# Designing a minibinder for a Pogseptimavirus phosphoesterase domain

The target is a calcineurin-like phosphoesterase domain-containing protein from Pogseptimavirus.

Target sequence (possibly one domain of the protein): MRLTFNAKLDPNVTYWVTSDLHFGHKNILNFCPETRPQASVEEMDEHLINHWNSLVKENDVIFHLGDFSFYGAEKTKNIIDRLNGKIVWVRGNHDKSLDSVLQRSGDHMHEYVECRLDGTKLCLMHFPLAEWNQKHRGAIMLHGHQHGSGPGYPGRIADVGYDAWGSILTLRSVVAYIKADNPFTQEEPRDRG

Starting binder: MRDIEEIEALALRQFIEQGASPEDEAQFQAFIAEFRQGPNSRRQFREFIRYLRRNNDDARYAMGLIDLFAELLLLIREERDRDRRRRRR

Structure prediction before any mutation:
């Protein structure tokens, strides 16, 4: 689904977030064995679909922050058709076939998303950012790409990729633990000058 | 206004209502005790999530506990900050 820039998320909707599911990526089984313990890529794909559908409901919204599928367009579309919920897509660096699927369906691929959840500003991108809009005002940066192996960045920034957590997470839970881990510091806002 | 012990008791009751095993309850209490002693709720949250996912095939059950744990960590952090401000006075 397409999200308006800086949208206020609906408090009556459940929002989820994940990244880097890597459907069809055989080598990910060797790179991330703790979160990908399946014996084959086909078993991994089925597990991921079942995991997603056991959590995400048809009226829920899920943010996927890039690197969705290593399959071609037709198989990627077949996987998307099996998944519950409405998907807000953010582009990763391995999404060429997903781009083809979205162009054909008329759905939107985002490079970068800004939105608000219960008044908290969120900045979502595939790559971790060193600076993001309203960082000094407590805005939260969510990213993927690193599969939980990043160096740990200071501030309100978190890898939300599947391999960082072993699960798809609610956006509210992500926001809650980031606030618990990194309470807002009172700095002068740069937009004021 | 709730103190941390009241919040933990409420969370433990909700864990039991969701069907938490005695081992899951013990791990919850161990993570909370570690969080009280120091920082790094991100590491603690990740460890708890990974424990639940490794030891439970029921994703809804695991997510219910994850959501409750995240809320509890935030409440504990807010109470620590409030208590620290009182001591400065």
């Amino acid at each position: 689904m397409r999200l308006t820039f800086n949208a206020k998320l609906d408090p009556n909707v459940t929002y989820w977030v994940t990244s880097d599911l890597h459907f069809g990526h055989k080598n990910i089984l060797n790179f991330c064995p703790e979160t990908r313990p399946q014996a084959s890529v086909e078993e991994m794909d089925e597990h991921l679909i079942n995991h997603w559908n056991s959590l995400v409901k048809e009226n829920d919204v899920i943010f996927h922050l890039g690197d969705f599928s290593f399959y071609g367009a037709e198989k990627t579309k077949n996987i998307i058709d099996r998944l519950n919920g409405k998907i807000v897509w953010v582009r990763g660096n391995h999404d060429k076939s997903l781009d083809s699927v979205l162009q054909r369906s008329g759905d939107h691929m985002h490079e970068y998303v800004e939105c608000r959840l219960d008044g908290t500003k969120l900045c979502l991108m595939h790559f971790p950012l060193a600076e993001w809009n309203q960082k000094h005002r407590g805005a939260i940066m969510l990213h993927g790409h690193q599969h939980g192996s990043g160096p740990g960045y200071p501030g309100r920034i978190a890898d939300v990729g599947y391999d960082a957590w072993g699960s798809i997470l609610t956006l509210r839970s992500v926001v809650a633990y980031i606030k618990a881990d990194n309470p807002f510091t009172q700095e002068e806002p740069r937009d004021r000058g | 206004m709730r103190d941390i012990e009241e919040i933990e008791a409420l969370a433990l009751r909700q864990f039991i209502e969701q069907g938490a095993s005695p081992e899951d309850e013990a791990q919850f209490q161990a993570f909370i005790a570690e969080f009280r002693q120091g920082p790094n709720s991100r590491r603690q949250f990740r460890e708890f999530i990974r424990y639940l996912r490794r030891n439970n095939d029921d994703a809804r059950y695991a997510m219910g506990l994850i959501d409750l744990f995240a809320e509890l960590l935030l409440l504990i952090r807010e109470e620590r900050d409030r208590d620290r401000r009182r001591r400065r006075r």

Every structure and binding outcome here is computed, and none has been measured in an experiment.

## Helices 3 and 4 of the binder

Round 1. Following R60P in helix 4, how does predicted binding compare with that of the parent, the best design so far?

Result: It is worse. In the parent, R60 hydrogen-bonds to the backbone of target S54 and lies against the like-charged target K57. The proline variant cannot be placed on the target with confidence. Proline cannot donate that bond and tends to disrupt helices, and either could be responsible.

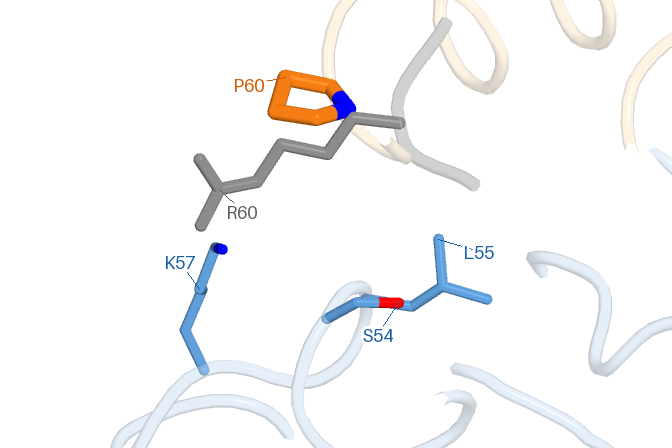
R60P beside target S54, L55 and K57, with the old side chain gray, the new one orange and target residues blue. These views use one predicted model apiece and draw its polar contacts as dashes; some don't hold up in repeat predictions, and the text doesn't count them.

Round 2. Is complex formation predicted to be favored or disfavored by R42Q in helix 3?

Result: Neither, so the parent stays. Glutamine keeps arginine's hydrogen bond to the backbone of target I157 and leans on target Y177. The salt bridge and other contacts with target D181 disappear, as does binder S41's bond to the D181 side chain. The charge pair seems dispensable, or the new packing offsets it.

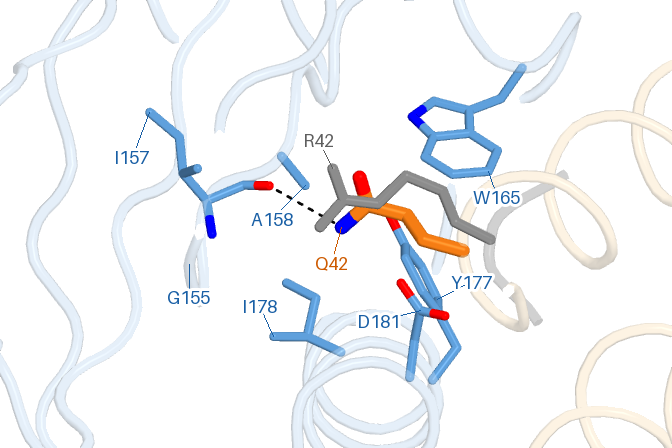
R42Q among target residues including I157, Y177 and D181.

Round 3. Is predicted binding lower or higher after R77K in helix 4?

Result: Higher, and this variant becomes the parent. Arginine hydrogen-bonds to the backbone of target A180 and rests against both A180 and target P183. Lysine keeps only the packing with A180, and binder R42 loses its backbone bond to target D181. These losses do not explain the gain.

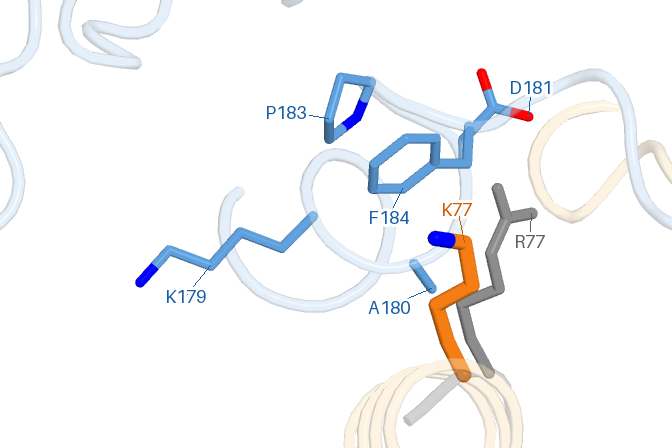
R77K near target A180, D181 and P183.

Round 4. Is predicted binding diminished in the E71I variant?

Result: Yes, and the swap is dropped. Both side chains only graze target A176 from helix 4, though binder R60 loses its bond to the backbone of target S54. The local contacts offer no clear cause.

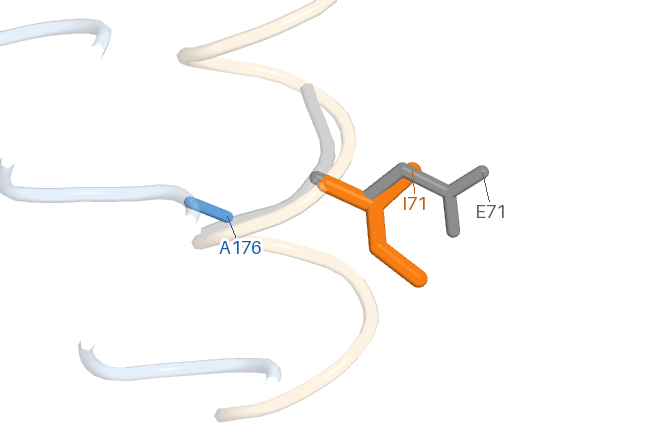
E71I next to target A176.

## Around target Y177, A180 and D181

Round 5. Following S41A in helix 3, how does the binder's predicted binding compare with the parent's?

Result: It is far better, and S41A is carried forward. Serine hydrogen-bonds to the backbones of target Y177 and D181 and to the D181 side chain. Alanine simply nestles against target A180 and D181. Binder F45 also gains contact with target S173, while binder R53 loses its bond to target G166 and its contact with S167. A small, nonpolar, helix-favoring residue may suit this tight spot better than a hydroxyl that must shed water to bind.

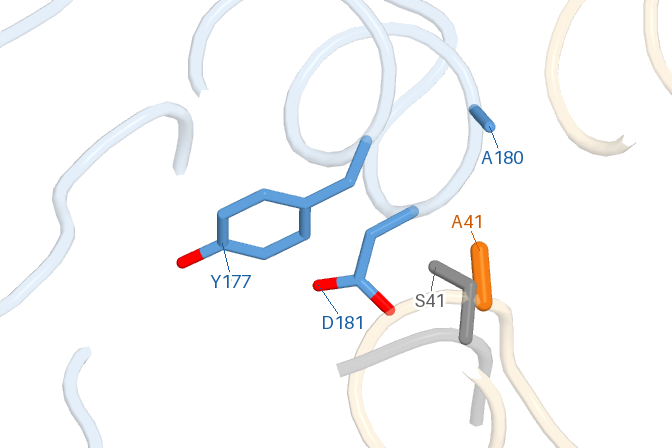
S41A against target Y177, A180 and D181.

Round 6. Does A41R favor or disfavor the modelled complex?

Result: It strongly disfavors it, so alanine stays. Arginine might seem a natural partner for target D181, yet it only brushes that residue and gives up alanine's close packing. Binder R42 and R50 gain hydrogen bonds to the target backbone, but binder F45 leaves target S173. The long side chain probably does not fit, shifting the binder.

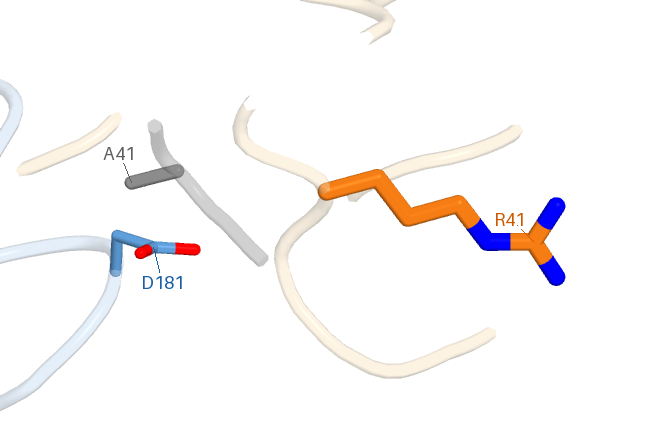
A41R near target D181, with the old binder laid onto the new pose.

## The target helix from S173 to A180

Round 7. Is predicted binding lower or higher after E71N?

Result: Lower, and E71 is kept. Asparagine, like glutamate, hardly reaches target A176. Elsewhere, binder R53 trades packing with target G166 for a bond to target H51, and binder R54 loses its salt bridge to target E34. Since a nonpolar and a neutral polar replacement both fare worse, glutamate may help indirectly, through its charge or by stabilizing helix 4.

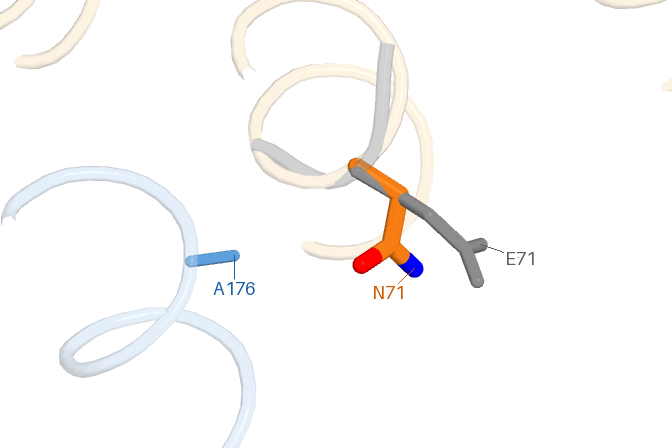
E71N next to target A176.

Round 8. Is the F45Q variant expected to show diminished binding?

Result: Yes, so the parent stands. From helix 3, the phenylalanine ring covers target W165, L169, S173 and Y177, whereas glutamine reaches only Y177. Binder A41 and M63 also lose some packing. New hydrogen bonds from binder R50 and R53 apparently cannot replace a ring on this largely hydrophobic patch.

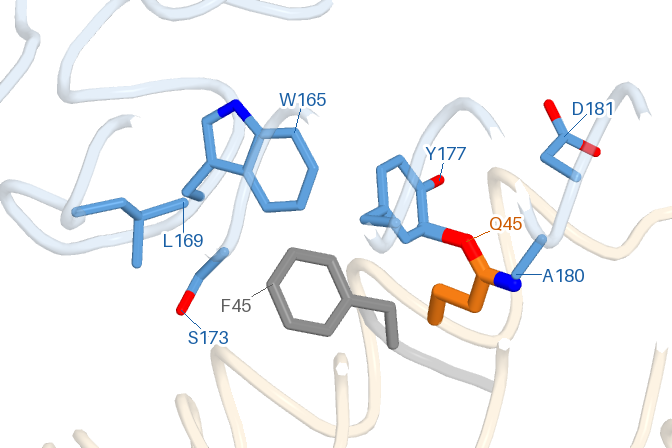
F45Q facing target W165, L169, S173 and Y177.

Round 9. How does predicted binding compare with the parent's following L74K in helix 4?

Result: It is far worse, and the swap is discarded. Leucine sits against target A176, K179 and A180. Lysine loses A180, and the salt bridge from binder R54 to target E34 also goes. A positive charge is probably unwelcome among alanines and beside another lysine.

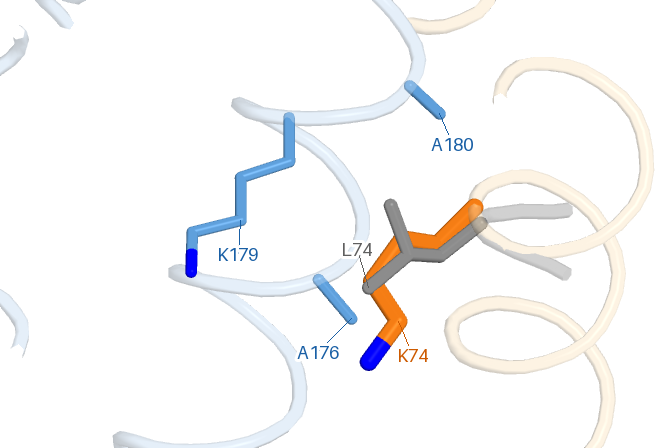
L74K against target A176, K179 and A180.

Round 10. Is complex formation predicted to be favored or disfavored by L74I?

Result: Strongly disfavored, so leucine remains. Isoleucine touches the same target residues, A176, K179 and A180, so the contacts do not account for the drop. Branching next to the backbone may suit the helix or the surface less well. Hydrophobicity alone appears insufficient here.

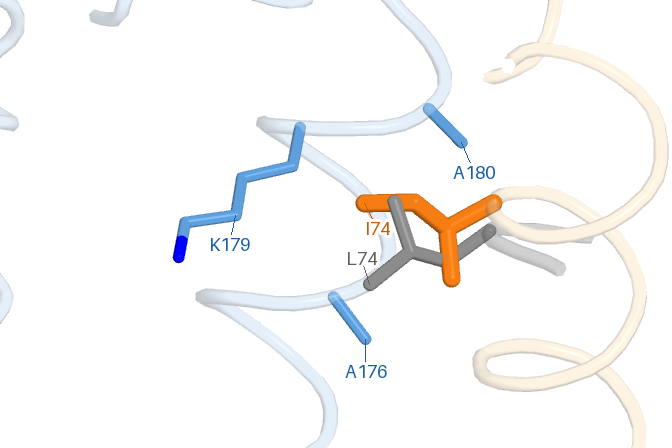
L74I against target A176, K179 and A180.

Round 11. Is the computed binding lower or higher after D67A in helix 4?

Result: Much lower, and D67 is retained. Aspartate hydrogen-bonds to target T170 and S173, whose hydroxyls are good partners for a carboxylate. Alanine's side chain cannot make these bonds, and the variant has no reliably predicted position on the target. This suggests that D67 anchors the helix.

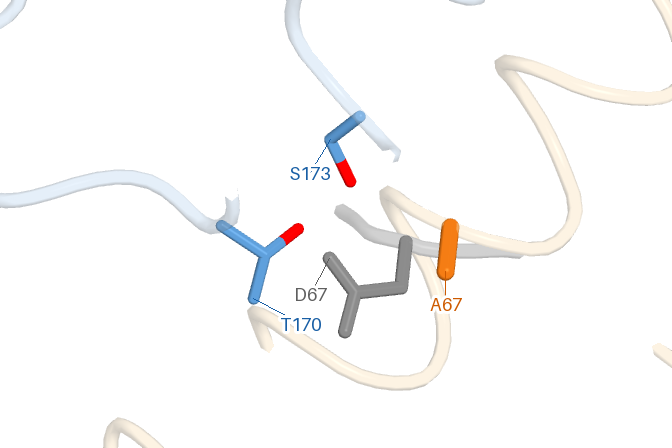
D67A near target T170 and S173, with the variant laid onto the earlier design's pose.

## The rim near target D181 and P183

Round 12. Is predicted binding diminished in the D81E variant?

Result: No, it is about the same, and the parent stays. Aspartate, far along helix 4, skims target P183, and the longer glutamate also skims target T185. Keeping the charge at such a peripheral position seems to change little.

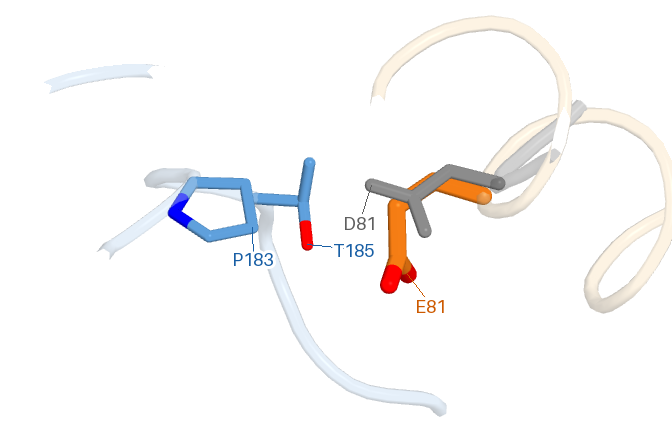
D81E near target P183 and T185.

Round 13. Following N40S, in the loop before helix 3, how is the binder predicted to compare with the parent?

Result: It is predicted to bind better and becomes the parent. Both residues make only glancing contact with target D181, but farther off, binder R53 regains its hydrogen bond to the backbone of target G166. Serine often caps the start of a helix and may position helix 3 better, although asparagine can cap too, so the cause is uncertain.

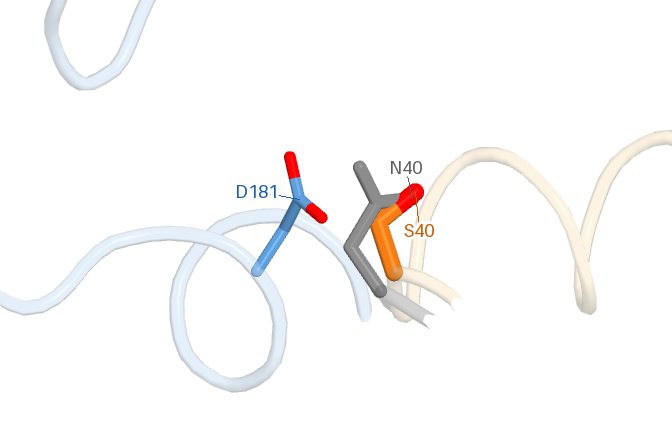
N40S near target D181.

## From target W165 to the A180 patch

Round 14. Is the modelled complex favored or disfavored by I66S in helix 4?

Result: Strongly disfavored, so I66 stays. Isoleucine has only slight contact with target L169 and S173, yet with serine no dependable binding arrangement emerges. So little contact hardly explains the loss. Isoleucine may instead support the binder's own core or the neighboring D67.

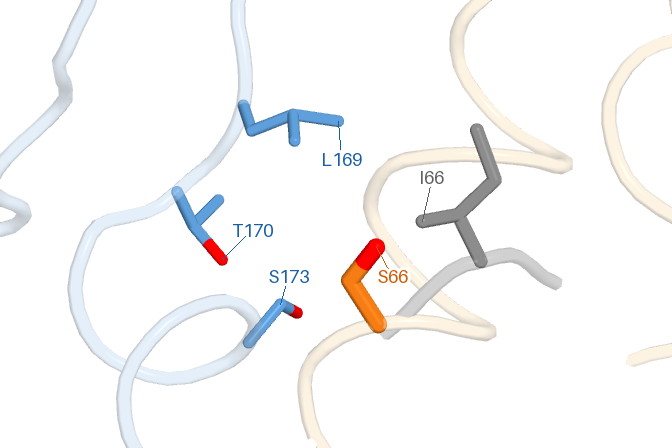
I66S near target L169, T170 and S173, with the variant laid onto the earlier design's pose.

Round 15. Is predicted binding lower or higher after R46K in helix 3?

Result: Essentially the same, and the swap is not kept. Both side chains lie against target W165, and both offer a long hydrocarbon stem and a positive charge, which suit an aromatic ring. Binder R53 exchanges its bond to target G166 for a salt bridge with target E34.

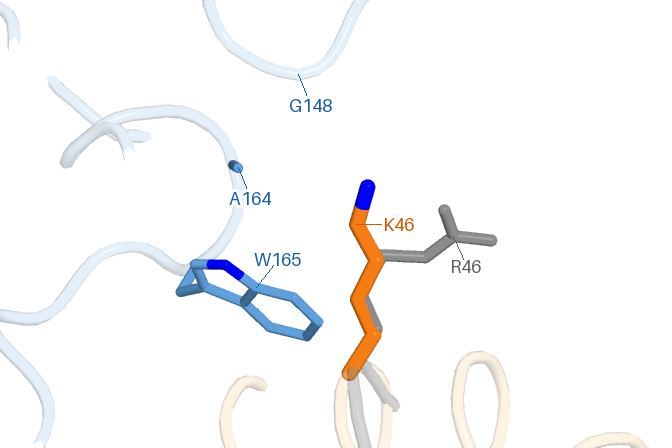
R46K beside target G148, A164 and W165.

Round 16. Does the K77A variant show diminished predicted binding?

Result: No, it is comparable, and the parent keeps lysine. Alanine still meets target A180, and binder R60 regains its bond to the backbone of target S54. Lysine's charge thus seems unnecessary, and the gain in round 3 may owe more to removing arginine than to adding lysine.

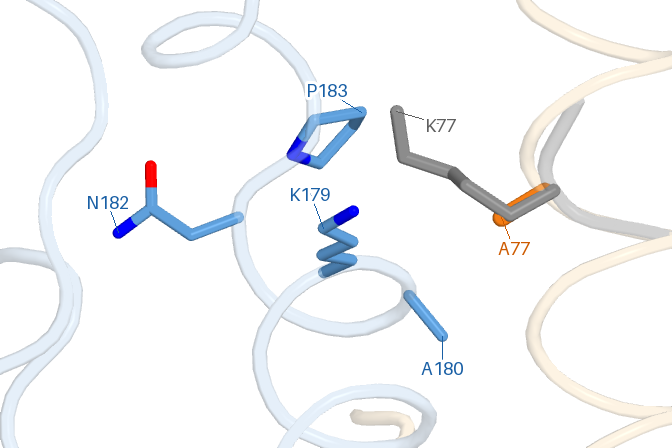
K77A near target K179, A180 and P183.

Round 17. Following D67Q, how does predicted binding compare with the parent's?

Result: It is worse, so aspartate is kept. Glutamine can form hydrogen bonds, but here it merely brushes target T170 and S173, losing aspartate's bonds to both. Binder R53 again moves from target G166 to E34. Together with D67A, this suggests that the site needs aspartate's short reach, its charge or both.

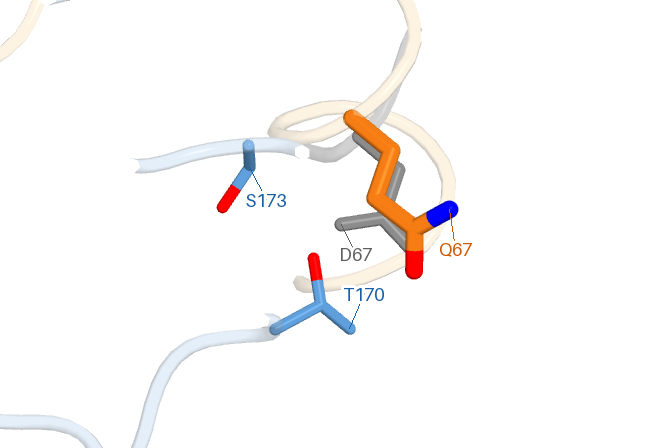
D67Q near target T170 and S173.

Round 18. Is complex formation predicted to be favored or disfavored by I49W in helix 3?

Result: Neither, and the parent is unchanged. Tryptophan keeps isoleucine's contact with target W165, hydrogen-bonds to that residue's backbone and extends to target S167. Binder R60 gains a bond to target S54, but binder R50 and R54 lose their salt bridges to target E34. The gains and losses may cancel.

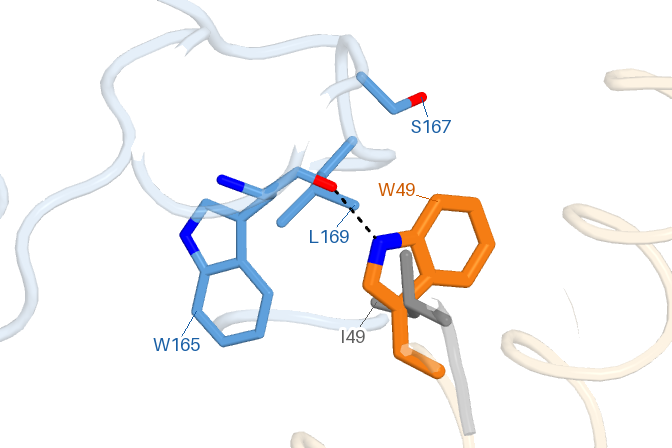
I49W beside target W165, S167 and L169.

## What the target wants from a binder

The best design carries N40S/S41A/R77K. It is predicted to bind far better than the starting binder, with a confidently modelled interface.

Final binder: MRDIEEIEALALRQFIEQGASPEDEAQFQAFIAEFRQGPSARRQFREFIRYLRRNNDDARYAMGLIDLFAELLLLIKEERDRDRRRRRR

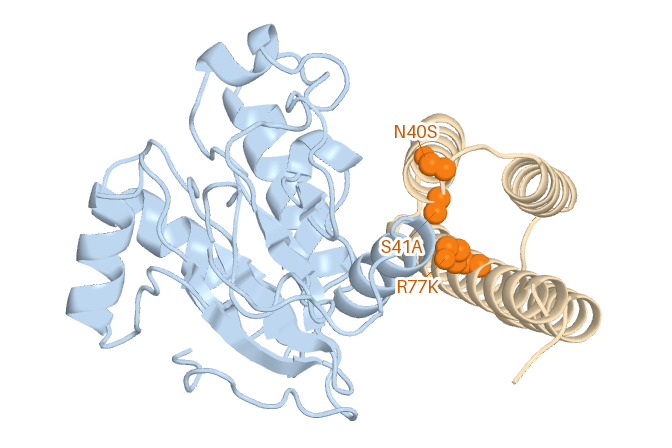
The whole final complex, with the target pale blue, the binder pale orange and side chains that differ from the start as orange spheres.

The predictions favor a binder that presents close-fitting nonpolar side chains from helices 3 and 4. That means a small alanine at 41 against target A180 and D181, a phenylalanine ring at 45 over target W165, L169 and Y177, and leucine at 74 against target A176, K179 and A180. The clearest polar requirement is aspartate at 67, bonded to target T170 and S173. Binder M63 lies against target W16, L55, L169 and T170, and binder R50 and R54 pair with target E34, but these positions are not varied, so their importance is untested.

The predictions also favor serine over asparagine at 40 and keeping I66 and E71, although these positions have little direct contact with the target. At 77, lysine is preferred to arginine, and alanine does about as well as lysine. There is latitude for glutamine at 42, lysine at 46, tryptophan at 49 and glutamate at 81.

They argue against arginine at 41, proline at 60, lysine or even isoleucine at 74, and polar replacements for F45 or I66. Extra hydrogen bonds alone are a poor guide, since the largest predicted gain comes from giving some up for a small nonpolar side chain.